Engineer: The target is a putative isochorismatase family protein: MTKKALILIDYTYDFVAEDGKLTAGKLAQVISERIAQVTQEAFEQGDYIFFAIDSHDEADSFHPESRLFPPHNIKGTSGRQLYGPLADFYAEHQDDARVFWMDKRHYSAFSGTDLDIRLRERRVETLVLTGVLSDICVLHTAIDAYNLGYKIEIIASAIASITEEAHAFALNHLEHVLGATILP

The starting design is a 72-residue minibinder: FFFLSADEDTDRLVRRFENHDYGGFYFLRDLWQFARRHPDSRLSRAYRSYSSAELTRIYDSGRAAEFVRRYR

Predicted complex (target, then binder):
């Protein structure tokens, strides 16, 4: 049976904590236990776990986001730390051969990273996407996964956006345009 | 590409937050963008004096437009 890969997107202090530099707020905060639970379950099933975590250089004026968003997830800052009990999972399992940390500079976890290379080497065909934001980095990662020929599963309770409306838009697009399986 | 005065751009932000629920994330982002365009304005000074947590709470309480208007 081919293993799946859980891709955990951007669940960091800066994106989630109340005083994070670019916090997504309460809807992102309330899934902290659930996202840790689904990550633990995927790990126990023998799946690969990839943490795809936003990483920016300070004062990088050539980055496309430099005019759109305040500085966040800056290399070497505490803002890049995982939020909530998910941090405990990573601390415990970070040296496991199935657990990977990868920095990303773009919305999509695929853009400019070795994610596709590592997934192909492991013969992964199905991705489980989790994290934030449903309608930005999660959606952009799913669009790339679709174009690369991966099957996509979404655990709806383990992704979040800023508003319920944005979240619902993302789920509809994921399911009906990208053919993702939406799980509770 | 058009430049707005601080007053015109503040009025633009008031209208945005009265008419749309963007979420606190974009409230933070829009204030940051405003502060880059108008660094010496009253609103920019206010923005720099509040934490992201305080600004998010202002947004969540439905007072984003009121906040921007206060610092016109």
């Amino acid at each position: 049976m081919t293993k799946k890969a859980l891709i955990l997107i951007d669940y960091t202090y800066d994106f989630v904590a109340e005083d994070g530099k670019l916090t997504a707020g309460k809807l992102a905060q309330v899934i902290s236990e659930r996202i840790a639970q689904v990550t633990q379950e995927a790990f126990e099933q023998g799946d690969y776990i990839f943490f795809a975590i936003d990483s920016h250089d300070e004062a990088d004026s050539f980055h496309p986001e430099s005019r759109l968003f305040p500085p966040h997830n800056i290399k070497g800052t505490s803002g890049r730390q995982l939020y909530g009990p998910l941090a405990d999972f990573y601390a415990e399992h970070q040296d496991d051969a199935r657990v990977f940390w990868m920095d990303k500079r773009h919305y999509s976890a695929f853009s400019g990273t070795d994610l596709d290379i590592r997934l192909r080497e492991r013969r992964v065909e199905t991705l489980v996407l989790t994290g934030v934001l449903s309608d930005i980095c999660v959606l952009h990662t799913a669009i790339d996964a679709y174009n690369l020929g991966y099957k996509i599963e979404i655990i709806a309770s383990a992704i979040a956006s800023i508003t319920e409306e944005a979240h619902a838009f993302a789920l509809n697009h994921l399911e009906h345009v990208l053919g993702a399986t939406i799980l509770p | 590409f058009f430049f707005l005065s601080a007053d015109e751009d503040t009025d633009r932000l008031v209208r945005r937050f009265e008419n749309h629920d963007y979420g606190g994330f974009y409230f933070l982002r829009d204030l940051w963008q405003f502060a880059r365009r108008h660094p010496d304005s009253r609103l920019s000074r206010a923005y720099r004096s509040y934490s992201s947590a305080e600004l998010t709470r202002i947004y969540d309480s439905g007072r984003a437009a009121e906040f921007v208007r206060r610092y016109r």

Where does it sit?

Analyst: On binder helix 2, Phe25 rests in a hydrophobic target patch including Leu22, Phe69, Leu133 and Ile162, while Trp32 lies along target Arg67 to Pro71. Binder helix 4 meets the target loop around Glu18 and Asp19. Every structure and binding verdict here comes from computation, not experiment. Each step is compared with the reference, the best design so far.

Engineer: What does F25W do?

Analyst: Predicted affinity falls. Binder Phe25 contacts target Phe15, Leu22, Ala24, Phe69, Leu133 and Ile162, whereas the tryptophan variant cannot be placed reliably. The larger ring may fit this patch poorly.

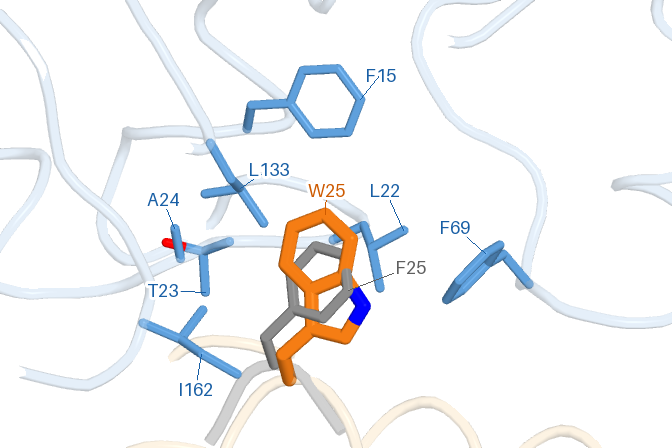
F25W, old side chain gray and new orange, with target residues including Leu22, Phe69 and Ile162 in blue. Only one of the repeated predictions is pictured each time, with dashes for its possible hydrogen bonds; the description keeps to bonds found in a majority of the models.

Engineer: And T10A in helix 1 with A53G in helix 4?

Analyst: The modelled interface improves, and both enter the reference. Neither residue at binder position 10 makes steady contact. Gly53 replaces alanine's packing against target Glu18 and Asp19 with hydrogen bonds from its backbone. Binder Arg36 gains a hydrogen bond to the target's Ser66 backbone, and binder Ser51 one to Asp19. Glycine may allow a closer approach, but neither substitution is tested alone.

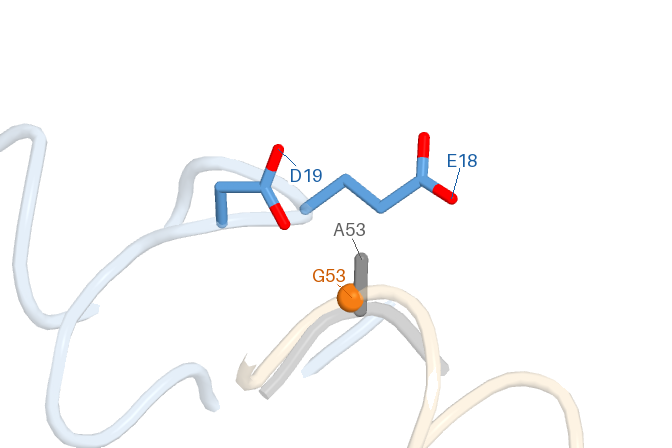
A53G beside target Glu18 and Asp19.

Engineer: What about R29L in helix 2?

Analyst: It is predicted to bind far more weakly. Binder Arg29 lies against target Leu68 and Phe69; with leucine, no dependable binding arrangement emerges. A shorter, branched side chain may not reproduce arginine's reach.

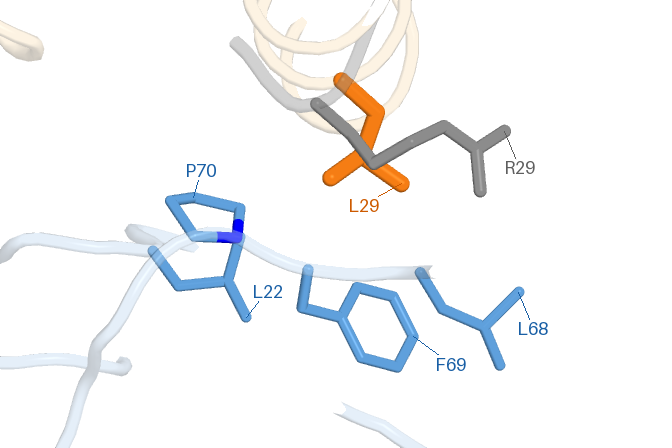
R29L near target Leu68 and Phe69.

Engineer: How do S52T and D60W fare together in helix 4?

Analyst: Predicted affinity falls sharply. Binder Ser52 hydrogen-bonds to the backbone of target Asp19 and Gly20, while threonine only rests against Asp19. Binder position 60 goes from grazing target Lys26 to packing against it and Gly25. Despite new hydrogen bonds elsewhere, binder Ser51 and Gly53 lose theirs. Disrupting that network may be the cost, though either substitution could be responsible.

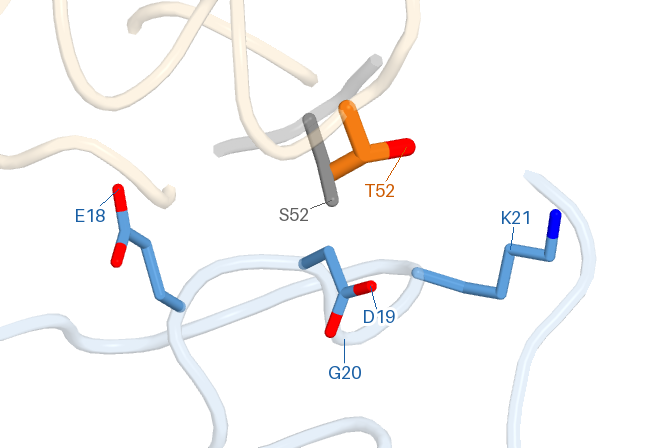
S52T beside target Glu18 to Lys21.

Engineer: And R57K, on the same helix?

Analyst: It is inferior by the score. Both arginine and lysine form a salt bridge with target Glu18, so the contacts do not explain the difference.

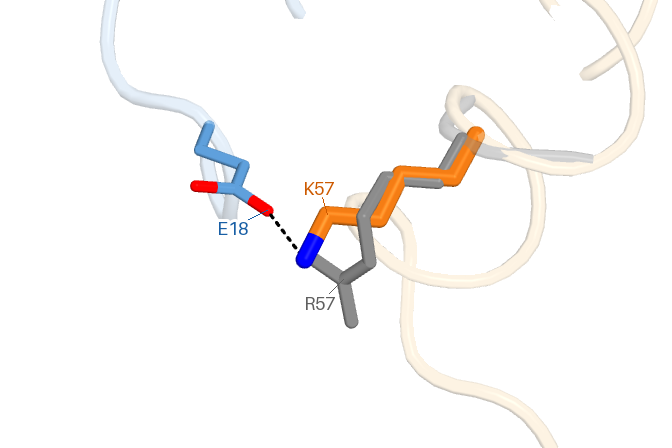
R57K beside target Glu18.

Engineer: What happens with G23F, in a binder loop?

Analyst: It is predicted to be severely damaging. Glycine just brushes target Ile162 and Thr163, and the variant has no trustworthy placement. The loop may need glycine's small size or backbone freedom.

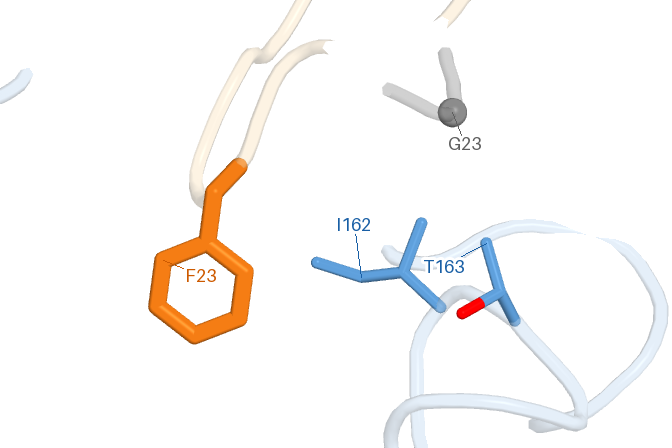
G23F laid onto the earlier design's pose, near target Ile162 and Thr163.

Engineer: And G24F, next door in helix 2?

Analyst: The modelled interface deteriorates greatly. Binder Gly24 scarcely reaches target Thr23, and with phenylalanine the binder's position becomes uncertain. An aromatic ring is perhaps too bulky here.

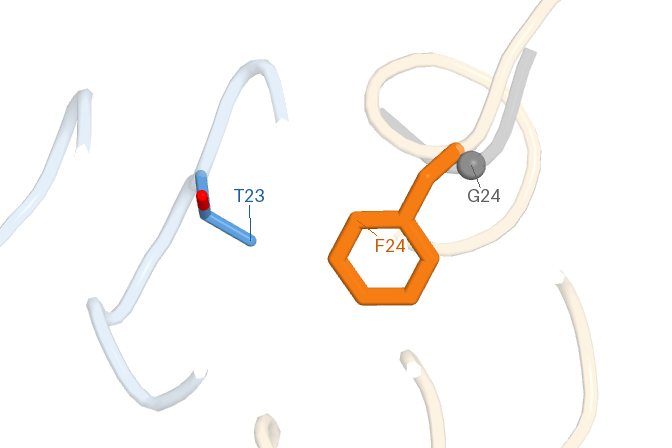
G24F beside target Thr23.

Engineer: What about W32V with R36Y, further along that helix?

Analyst: The pair is predicted to bind much more weakly. In the reference, Trp32 covers target Arg67 to Pro71, and Arg36 hydrogen-bonds to the target's Ser66 backbone. The variant finds no convincing fit. Valine may cover too little surface, but its effect cannot be separated from tyrosine's.

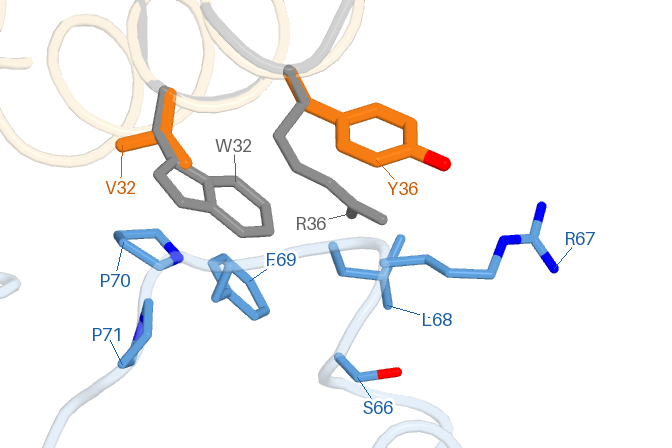
W32V and R36Y laid onto the earlier design's pose, beside target Ser66 to Pro71.

Engineer: And W32H alone?

Analyst: It is predicted to be tolerated, scoring about level, so the reference stays. Histidine packs only against target Phe69 and Pro70 but hydrogen-bonds to the Ser66 and Phe69 backbone. Other helix 2 residues gain or lose packing, while binder Arg36 and Ser51 lose hydrogen bonds. The gains plausibly offset the losses.

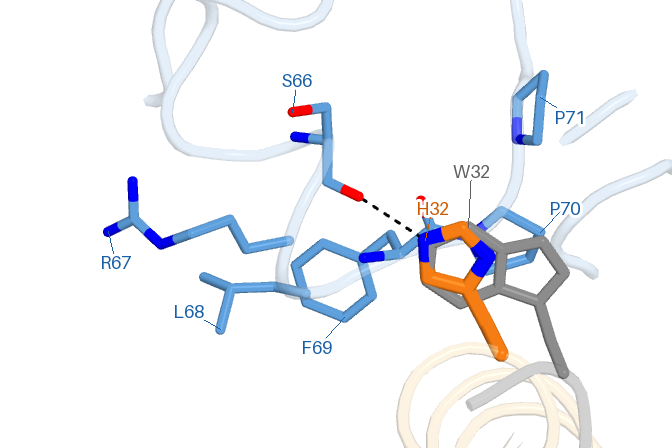
W32H beside target Ser66 to Pro71.

Engineer: What does F25E do?

Analyst: Predicted affinity drops steeply. Phenylalanine's packing against target Leu22, Phe69 and their neighbours gives way to an unresolved binding mode. Burying a negative charge among these hydrophobic residues is probably costly.

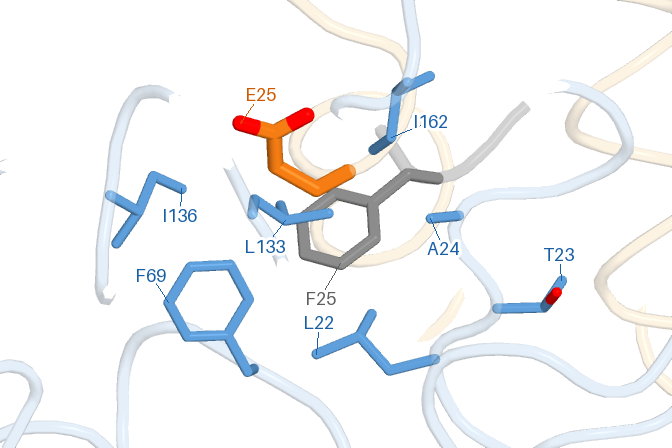
F25E among target Leu22, Phe69, Leu133 and Ile162.

Engineer: How about W32Y?

Analyst: It is predicted to bind more tightly and becomes the reference. Tyrosine gives up tryptophan's contacts with target Arg67 and Pro71, keeps Leu68, Phe69 and Pro70, and adds packing and a backbone hydrogen bond at Ser66. Binder Phe25, Leu28 and Gln33 gain packing, although Arg29 loses some and Ser51 and Gly53 each lose a hydrogen bond. A ring with a polar tip seems to suit this mix of nonpolar surface and accessible backbone.

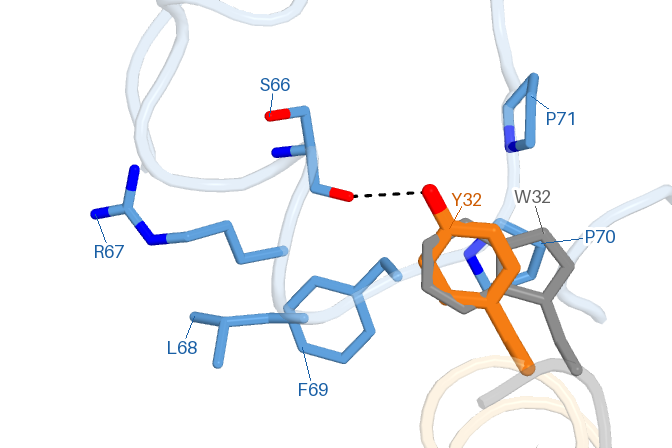
W32Y beside target Ser66 to Pro71.

Engineer: What about the charge reversals R36E and D60K?

Analyst: Together they are inferior by the score. Binder Arg36 leans on target Arg67, whereas glutamate holds no steady contact. At binder position 60, lysine turns a like-charge approach to target Glu18 into a salt bridge, but binder Thr56 loses contact with target Thr23. The lost packing may outweigh the bridge, though the substitutions' separate effects are unknown.

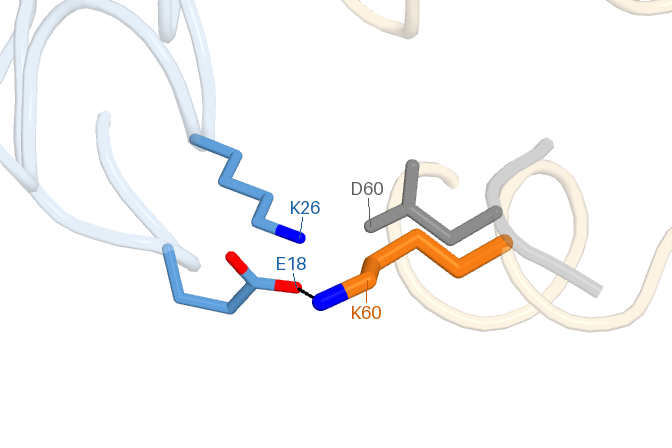
D60K near target Glu18 and Lys26.

Engineer: And Y32F?

Analyst: Predicted affinity falls. Phenylalanine still lies against target Leu68, Phe69 and Pro70 and adds Arg67, but loses Ser66, including the hydrogen bond. Since only the hydroxyl is removed, that bond probably contributes.

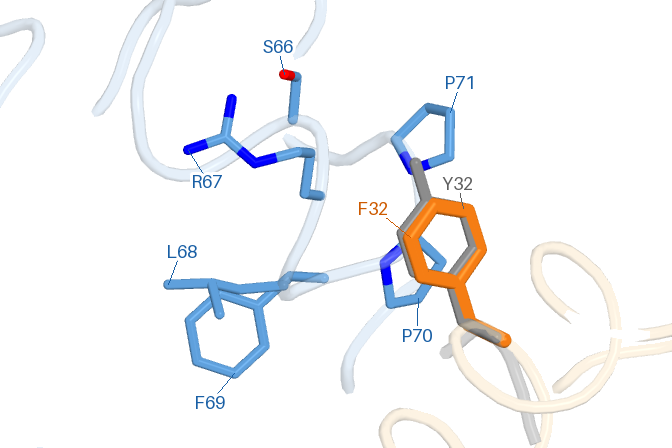
Y32F beside target Ser66 to Pro71.

Engineer: What happens with F25S?

Analyst: It is predicted to be highly damaging. Phenylalanine spans the target's hydrophobic patch, while serine makes no lasting contact. It is presumably too small and polar to replace the ring.

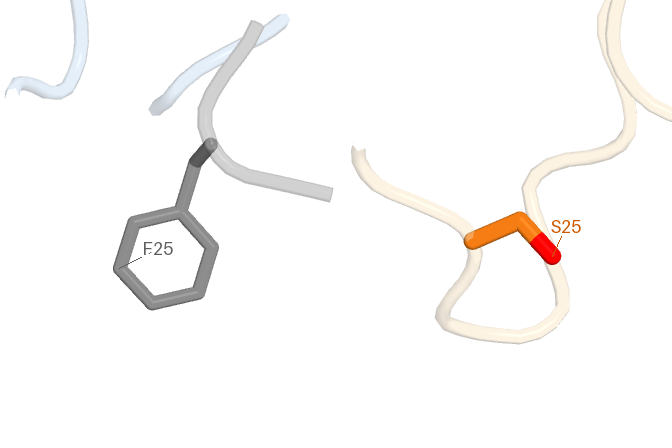
F25S with the old binder laid onto the new pose, and no target residue close enough to draw.

Engineer: And G24V?

Analyst: Predicted affinity rises, and valine joins the reference. It packs against target Thr23, which glycine only skims. Binder Phe25 gains a backbone-to-backbone hydrogen bond with Thr23, and binder Thr56 packs against target Glu18 and hydrogen-bonds to its backbone. Valine apparently fills a space too tight for phenylalanine.

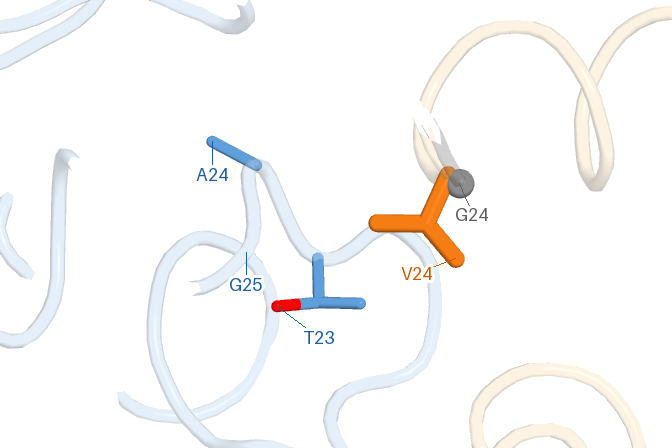
G24V beside target Thr23, Ala24 and Gly25.

Engineer: What about F25Y with R36Q?

Analyst: The modelled interface deteriorates. Binder Tyr25 keeps phenylalanine's packing and reaches target Ile136, but loses the backbone hydrogen bond to Thr23. Binder position 36 exchanges packing against target Arg67 for a faint touch on Ser66. These losses may outweigh a regained salt bridge between binder Arg57 and target Glu18, but neither substitution can be singled out.

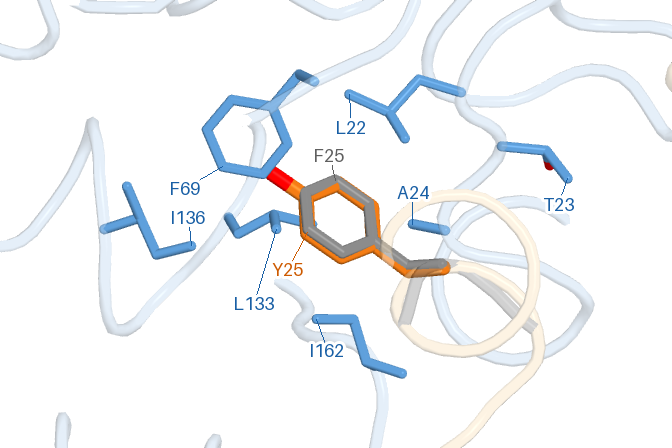
F25Y among target Thr23, Phe69, Leu133 and Ile136.

Engineer: Which design is best overall?

Analyst: The one carrying T10A, G24V, W32Y and A53G. Its interface is confidently modelled, and it is predicted to bind far more tightly than the start: FFFLSADEDADRLVRRFENHDYGVFYFLRDLYQFARRHPDSRLSRAYRSYSSGELTRIYDSGRAAEFVRRYR

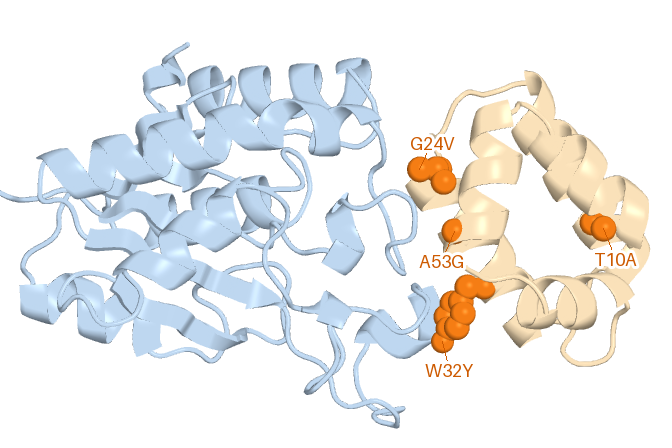
The final complex, target pale blue and binder pale orange, with side chains that differ from the start as orange spheres.

Engineer: So what does this target want from a binder?

Analyst: On binder helix 2, the predictions favor phenylalanine at 25 for the hydrophobic patch, compact valine at 24 against target Thr23, and tyrosine at 32, which covers target Leu68 to Pro70 and hydrogen-bonds to the Ser66 backbone. Binder Tyr26, Leu28, Arg29, Gln33 and Arg36 extend that face. On helix 4, they favor small polar Ser52 and Thr56 bonding to the backbone of target Glu18 to Gly20, and arginine over lysine at 57. Binder Gly53 is supported only together with Ala10.

They disfavor tryptophan, glutamate or serine at binder position 25, phenylalanine at 23 or 24, leucine at 29, and removing the hydroxyl at 32. They also weigh against adding a salt bridge or extra packing at the expense of established contacts.